User: The target is a CsbD-like domain-containing protein from Pirellulaceae.

Target sequence: MNWKQVKRQWPAVQNGIKRTWGKIDEMDLKMIHGERESFIRILAQRYHYTEAVAETKVDQFVACLQPDNESHQLPSWVSQRLQRCWDHVHFTSRR

Starting antibody Fv: VH: EVQLQQSGPELVKPGASVKISCKTSGYTYPIALEYWVKQSLGKSLEWIGGNLVLVNDITYKQFFKGKATLTVDKSSSTAYMELRSLTSEDSAVYYCARLEFGGGKNEDFWGQGTSVTVSS VL: DIVMTQSQKFMSTSVGDRVSVTCKSSQNVGNYVAWYQQKPGQSPKALIYSASNRYSGVPDHFTGSGSGTDFTLTISNVQSADLAEYFCQQYHSPVLTFGGGTKLEIK

Expert: All structures and shifts in binding discussed here are computed, not measured.

User: I number each chain sequentially, marking the antibody's heavy and light chains H: and L: and leaving target residues bare. Take Y to L at position H:29, L to W at H:33 and L to G at L:96. H:Y29 contacts M1, N2 and Q5, H:L33 rests against W77, and L:L96 grazes it. Does predicted affinity go up or down?

Expert: Down. H:W33 still meets W77, but H:L29 and L:G96 make no lasting contact. Losing the tyrosine's hydrogen bonds to Q5 and the M1 backbone may contribute.

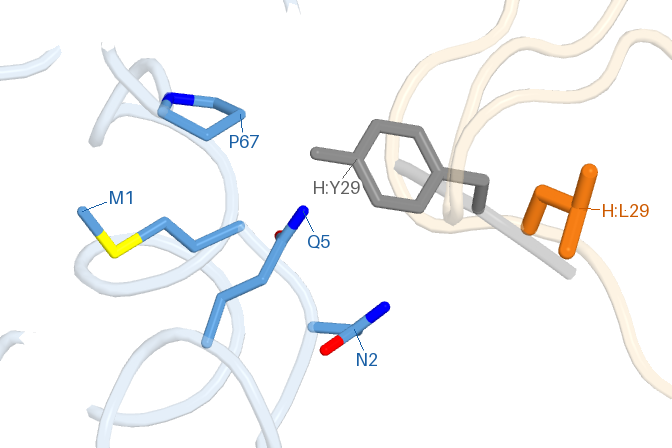
Y to L at H:29 near M1, N2 and Q5, with the old side chain gray, the new one orange and target residues blue. Here and below, any dashes link polar atoms that lie close in one sampled model; the text counts only contacts that most of the models share.

User: H:F101 touches L74, H:G103 skims Q5 and E70, and L:Y32 meets L74 and P75. Does combining F to V at H:101, G to Q at H:103 and Y to T at L:32 reduce predicted affinity?

Expert: Yes, greatly. No reliable bound arrangement emerges, so contacts cannot explain it, though removing both rings beside L74 is a plausible cause.

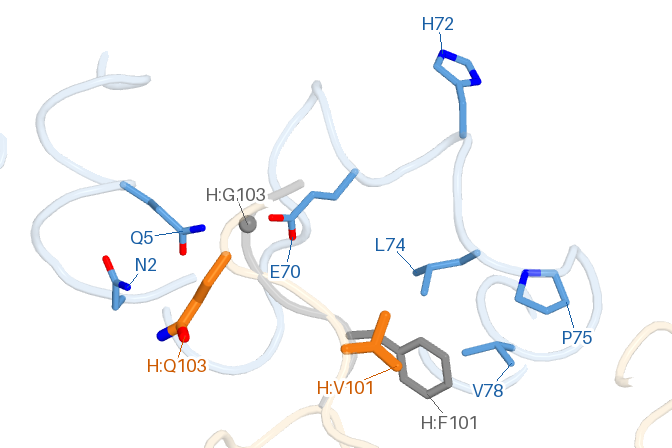
G to Q at H:103 and F to V at H:101, near Q5, E70 and L74.

User: Rate this variant positive, negative or null for affinity: I to R at H:31, F to M at H:101 and Y to F at L:32. H:I31 touches L82 and both rings touch L74, whose backbone hydrogen-bonds to L:Y32.

Expert: Positive, by prediction, and it becomes the baseline. H:R31 spans L74 and L82, H:M101 reaches L74 and V78, and L:F32 gives up the hydrogen bond but lies against Q73, L74 and P75. Broader packing may explain the gain, which no single change can claim here.

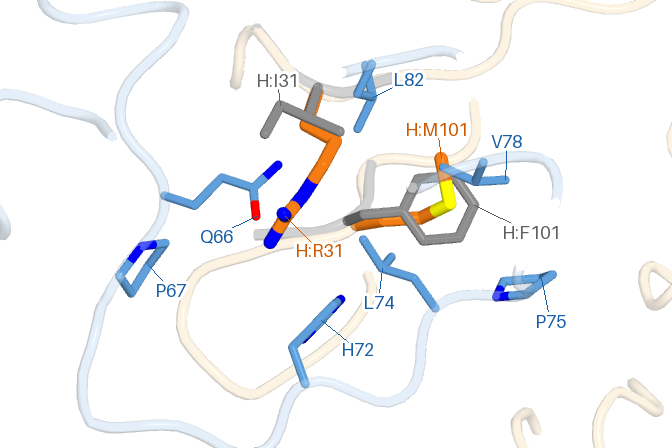
I to R at H:31 and F to M at H:101, near L74, V78 and L82.

User: H:R31 now spans L74 and L82, L:F32 lines Q73 to P75, and H:G103 skims Q5 and E70. Do R to I at H:31, G to P at H:103 and F to Y at L:32 push affinity up or down?

Expert: Far down, the predictions say. H:I31 meets A63 and L82, L:Y32 regains its hydrogen bond, H:P103 holds nothing, and H:Y29 loses Q5. Either reversion could be responsible, as could proline constraining the loop.

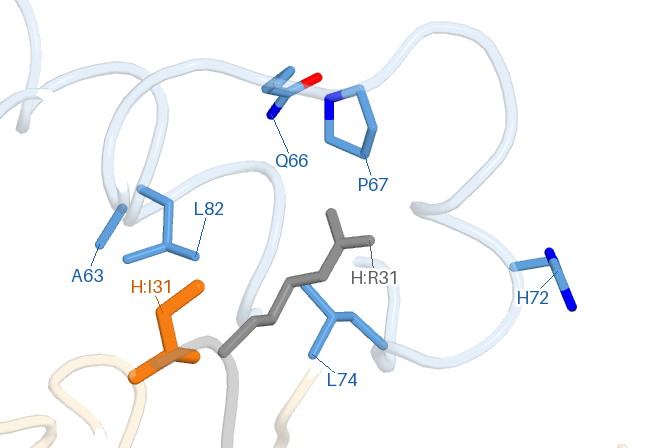
R to I at H:31, near A63, L74 and L82.

User: L:P94, in CDR-L3, sits against W77 and R81. Does P to E at position L:94 reduce affinity?

Expert: Yes, predicted affinity falls, although L:E94 keeps W77 and forms a salt bridge with R81. Perhaps proline's rigid shape is worth more than the charge pair. The hydrogen bond from H:Y29 to Q5 also disappears.

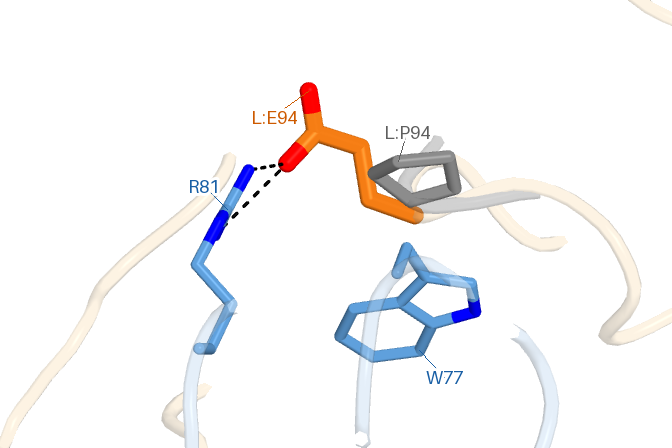
P to E at L:94, beside W77 and R81.

User: H:Y27 touches N2, H:P30 touches A63, and H:G104 brushes E70 and H72. How do you rate Y to S at H:27, P to I at H:30 and G to N at H:104?

Expert: Negative for predicted affinity. H:S27 lets go of N2, H:I30 keeps A63, and H:N104 only grazes N69. H:Y29 loses Q5 too, suggesting a looser hold on the target's N-terminus.

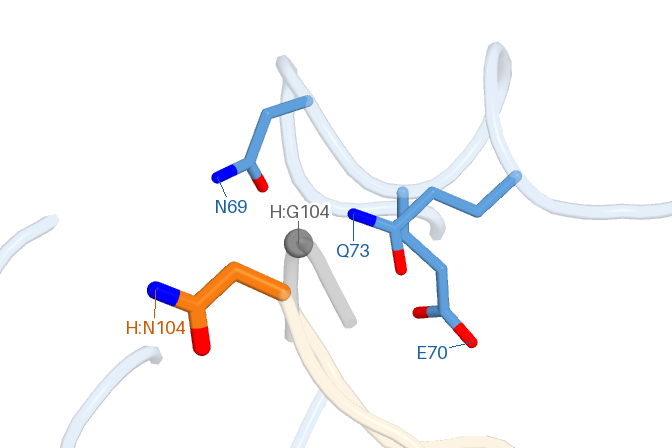
G to N at H:104, near N69, E70 and Q73.

User: H:Y29 lies against M1, N2 and Q5, hydrogen-bonding to Q5. Which way does Y to F at position H:29 move affinity?

Expert: Down, as computed. H:F29 only brushes those residues, and H:Y27 loses N2. Phenylalanine lacks just the hydroxyl, so that group probably anchors the ring on this polar patch.

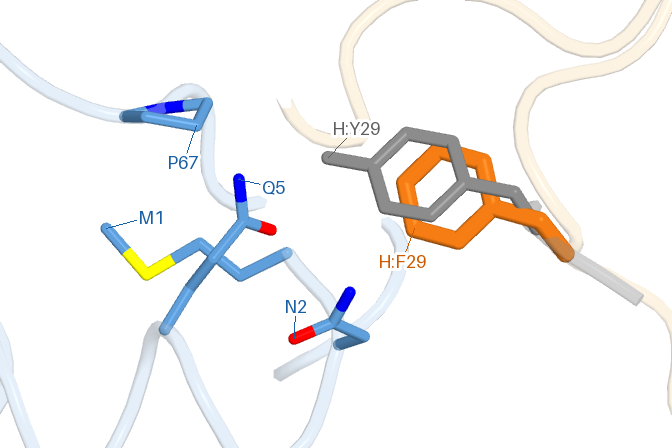
Y to F at H:29, beside M1, N2 and Q5.

User: In CDR-H2, H:L54 contacts A63, L82 and C85, and H:V55 contacts L82, R84 and C85. In CDR-H3, H:G104 brushes E70 and H72. Do L to A at H:54, V to I at H:55 and G to E at H:104 reduce affinity?

Expert: Yes, the predicted drop is large. H:A54 keeps only A63, H:I55 meets R81 and C85, and H:E104 finds no stable partner. Both CDR-H2 positions lose L82, which may be the main cost.

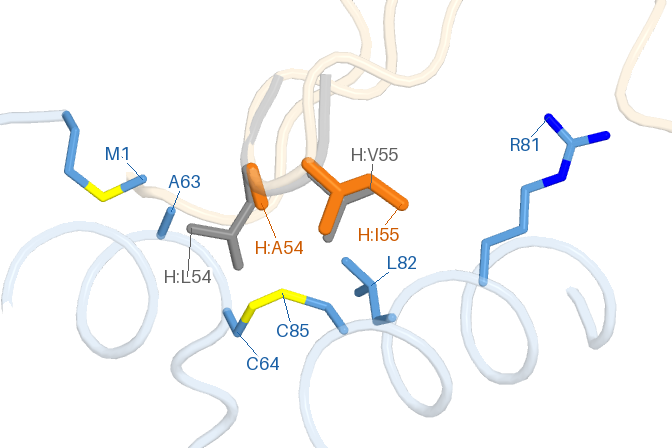
V to I at H:55 and L to A at H:54 near A63, L82 and C85, with the old binder overlaid on the new pose.

User: Rate L to A at position H:54 alone, replacing the leucine that meets A63, L82 and C85.

Expert: Strongly negative, by prediction. H:A54 hardly reaches A63, and H:Y29 loses Q5. New hydrogen bonds from H:R31 to the A63 and L65 backbones do not compensate. Alanine seems too small for this hydrophobic patch.

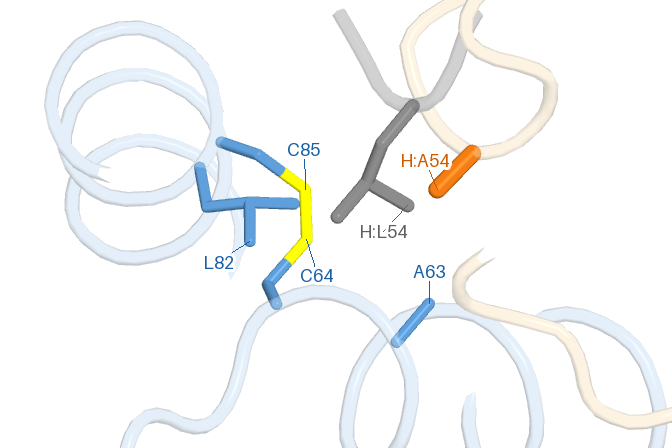
L to A at H:54, near A63, L82 and C85.

User: H:L52 rests on V78 and L82. Does L to G at position H:52 send affinity up or down?

Expert: Down, in the predictions. H:G52 merely grazes R81, while H:V55 loses R84 and H:Y29 loses Q5. Glycine probably leaves the helix's nonpolar face less covered and loosens the loop.

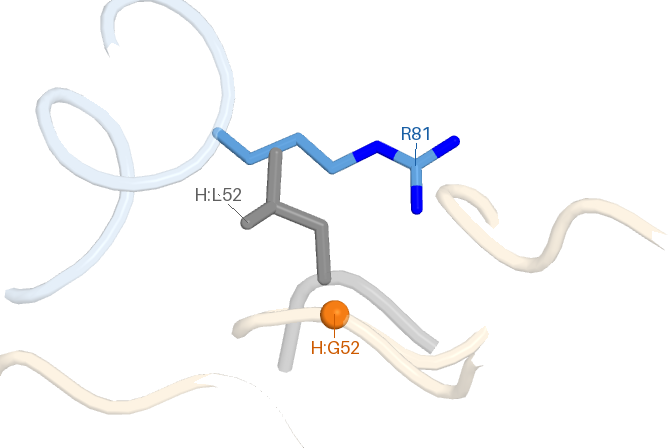
L to G at H:52 near R81, with the old binder overlaid on the new pose.

User: H:G104 only brushes E70 and H72. Does G to E at position H:104, by itself, reduce affinity?

Expert: No, it raises predicted affinity, and this variant becomes the baseline. H:E104 forms a salt bridge with R8, and its backbone hydrogen-bonds to Q73. The L:H92 backbone also gains a hydrogen bond to W77. The charge pair likely helps, and the earlier variant carrying this change probably suffers from its alanine at H:54.

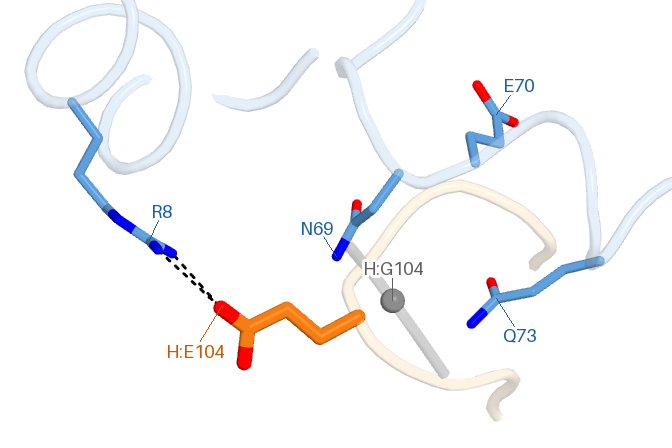
G to E at H:104, near R8, E70 and Q73.

User: In this baseline, H:R31 pairs with E70, hydrogen-bonds to the C64 backbone and touches Q66 and L82. H:Y27 grazes N2 and W3, and L:P94 meets W77 and R81. Rate Y to V at H:27, R to E at H:31 and P to L at L:94.

Expert: Strongly negative for computed affinity, and the binder shifts on the target. H:V27 has no lasting contact, H:E31 only skims A63, L82 and C85, and L:L94 keeps just W77. Reversing the charge that pairs with E70 is a likely contributor.

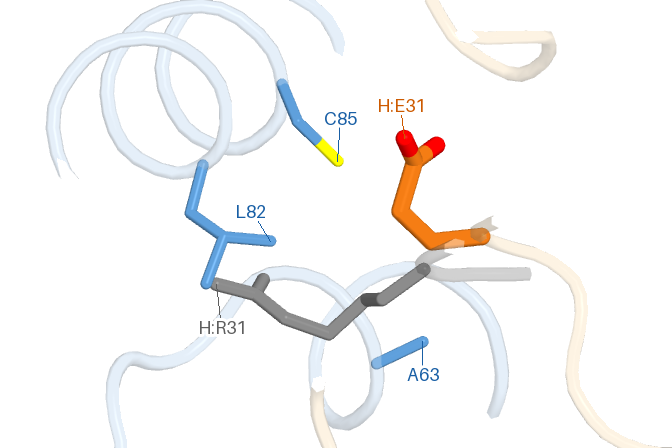
R to E at H:31 near A63, L82 and C85, with the old binder overlaid on the new pose.

User: H:Y29 holds M1, N2 and Q5, H:V55 meets L82, R84 and C85, and H:G103 grazes Q5 and Q73. Is affinity higher or lower with Y to S at H:29, V to F at H:55 and G to S at H:103?

Expert: Much lower, as modelled. H:S103 hydrogen-bonds to Q5 and touches P67, but H:S29 disengages, H:F55 trades R84 for R81, and H:L54 loses L82. The missing tyrosine and crowding in CDR-H2 could both matter.

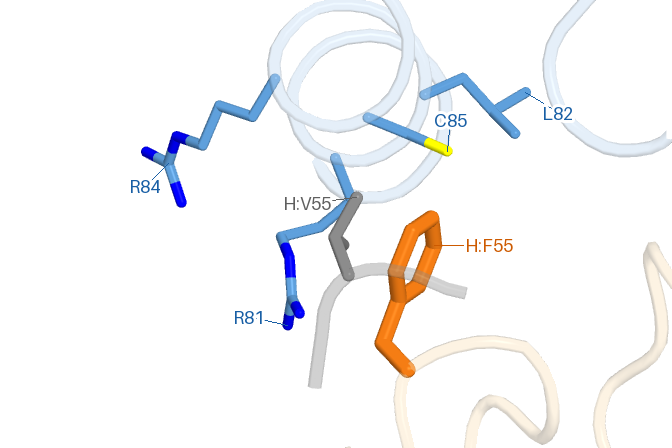
V to F at H:55, near R81, L82, R84 and C85.

User: H:L54 and H:V55 share L82 and C85, and H:E104 pairs with R8. Do L to W at H:54, V to Y at H:55 and E to N at H:104 reduce affinity?

Expert: Yes, predicted affinity falls steeply. H:W54 trades A63 for V78, H:Y55 trades L82 for R81, and H:N104 hydrogen-bonds to S71, leaving R8. H:R31 loses C64, Q66 and L82. The bulky rings may disturb the fit, compounding the lost salt bridge.

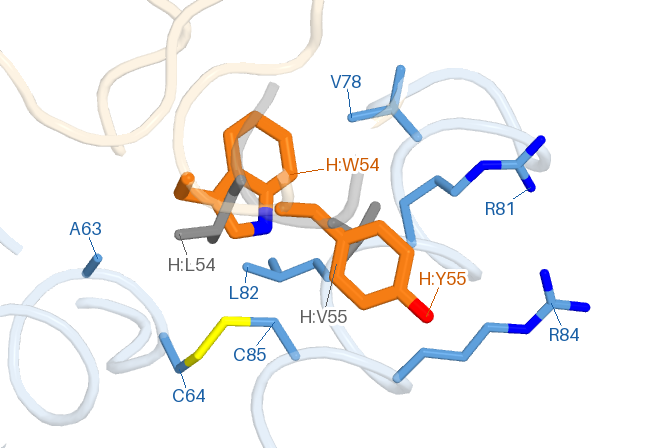
L to W at H:54 and V to Y at H:55, near V78, R81, L82 and C85.

User: H:V55 contacts L82, R84 and C85, L:F32 covers L74 and P75, and the L:H92 backbone bonds to W77. How do V to L at H:55, F to Y at L:32 and H to G at L:92 rate?

Expert: Negative, by prediction. L:Y32 adds a hydrogen bond to the L74 backbone, but L:G92 loses the one to W77, H:L55 swaps L82 for R81, and H:L52 loses V78. Those losses may outweigh the added bond.

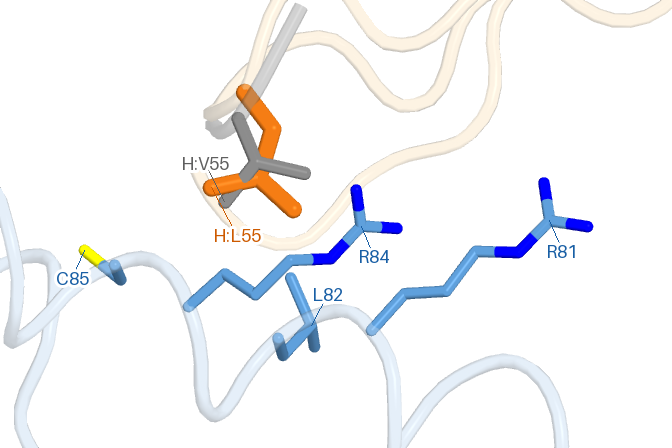
V to L at H:55, near R81, L82, R84 and C85.

User: H:R31 engages C64, Q66, E70 and L82. Does R to I at position H:31 alone push affinity up or down?

Expert: Far down, in the predictions. H:I31 touches only A63 and L82, while H:Y29 loses Q5 and H:E104 loses its bridge to R8. Arginine's reach and charge appear to support contacts beyond its own.

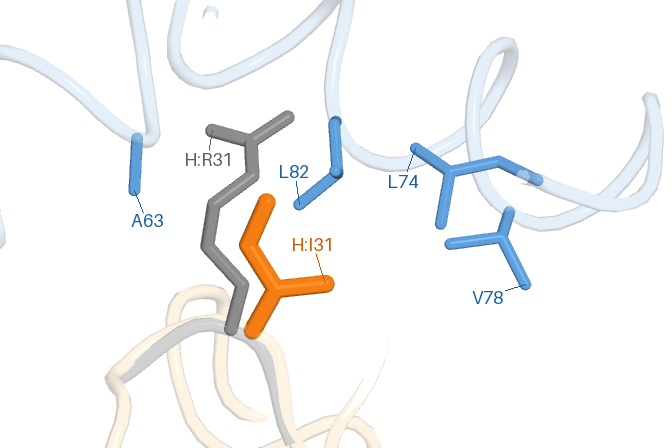
R to I at H:31 near A63 and L82, with the old binder overlaid on the new pose.

User: Which design is best overall, and what does this target want?

Expert: The best carries I to R at H:31, F to M at H:101, G to E at H:104 and Y to F at L:32. It is predicted to bind far better than the start, with moderate confidence in the modelled interface.

Its sequence: VH: EVQLQQSGPELVKPGASVKISCKTSGYTYPRALEYWVKQSLGKSLEWIGGNLVLVNDITYKQFFKGKATLTVDKSSSTAYMELRSLTSEDSAVYYCARLEMGGEKNEDFWGQGTSVTVSS VL: DIVMTQSQKFMSTSVGDRVSVTCKSSQNVGNFVAWYQQKPGQSPKALIYSASNRYSGVPDHFTGSGSGTDFTLTISNVQSADLAEYFCQQYHSPVLTFGGGTKLEIK

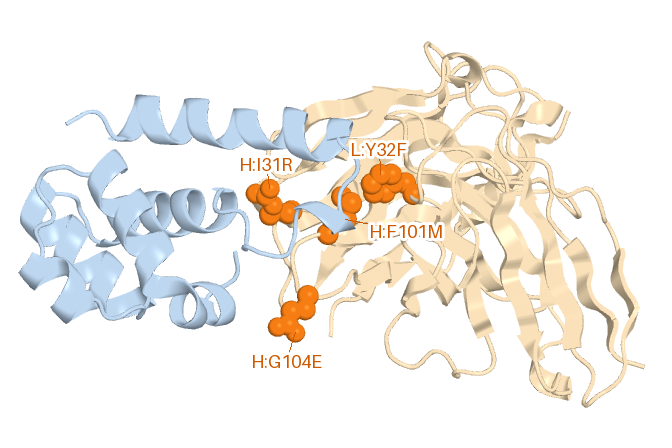
The whole final complex, with the target pale blue, the binder pale orange and side chains that differ from the start as orange spheres.

The predictions favor medium-sized aliphatic side chains against the helix running through V78, L82 and C85: leucine at H:52 and especially H:54, and probably valine at H:55. Around these, they favor arginine at H:31 for E70 and the C64 backbone, glutamate at H:104 for R8, tyrosine at H:29 for Q5, and proline at L:94 beside W77 and R81. Nonpolar H:M101 and L:F32 appear to suit the L74 patch, though these positions, like H:55, change only alongside others.

They argue against shrinking H:52 or H:54, removing the H:29 hydroxyl or the H:31 positive charge, and, less certainly, enlarging H:54 or H:55. They also caution against trading an existing fit for a new polar contact, as with glutamate at L:94.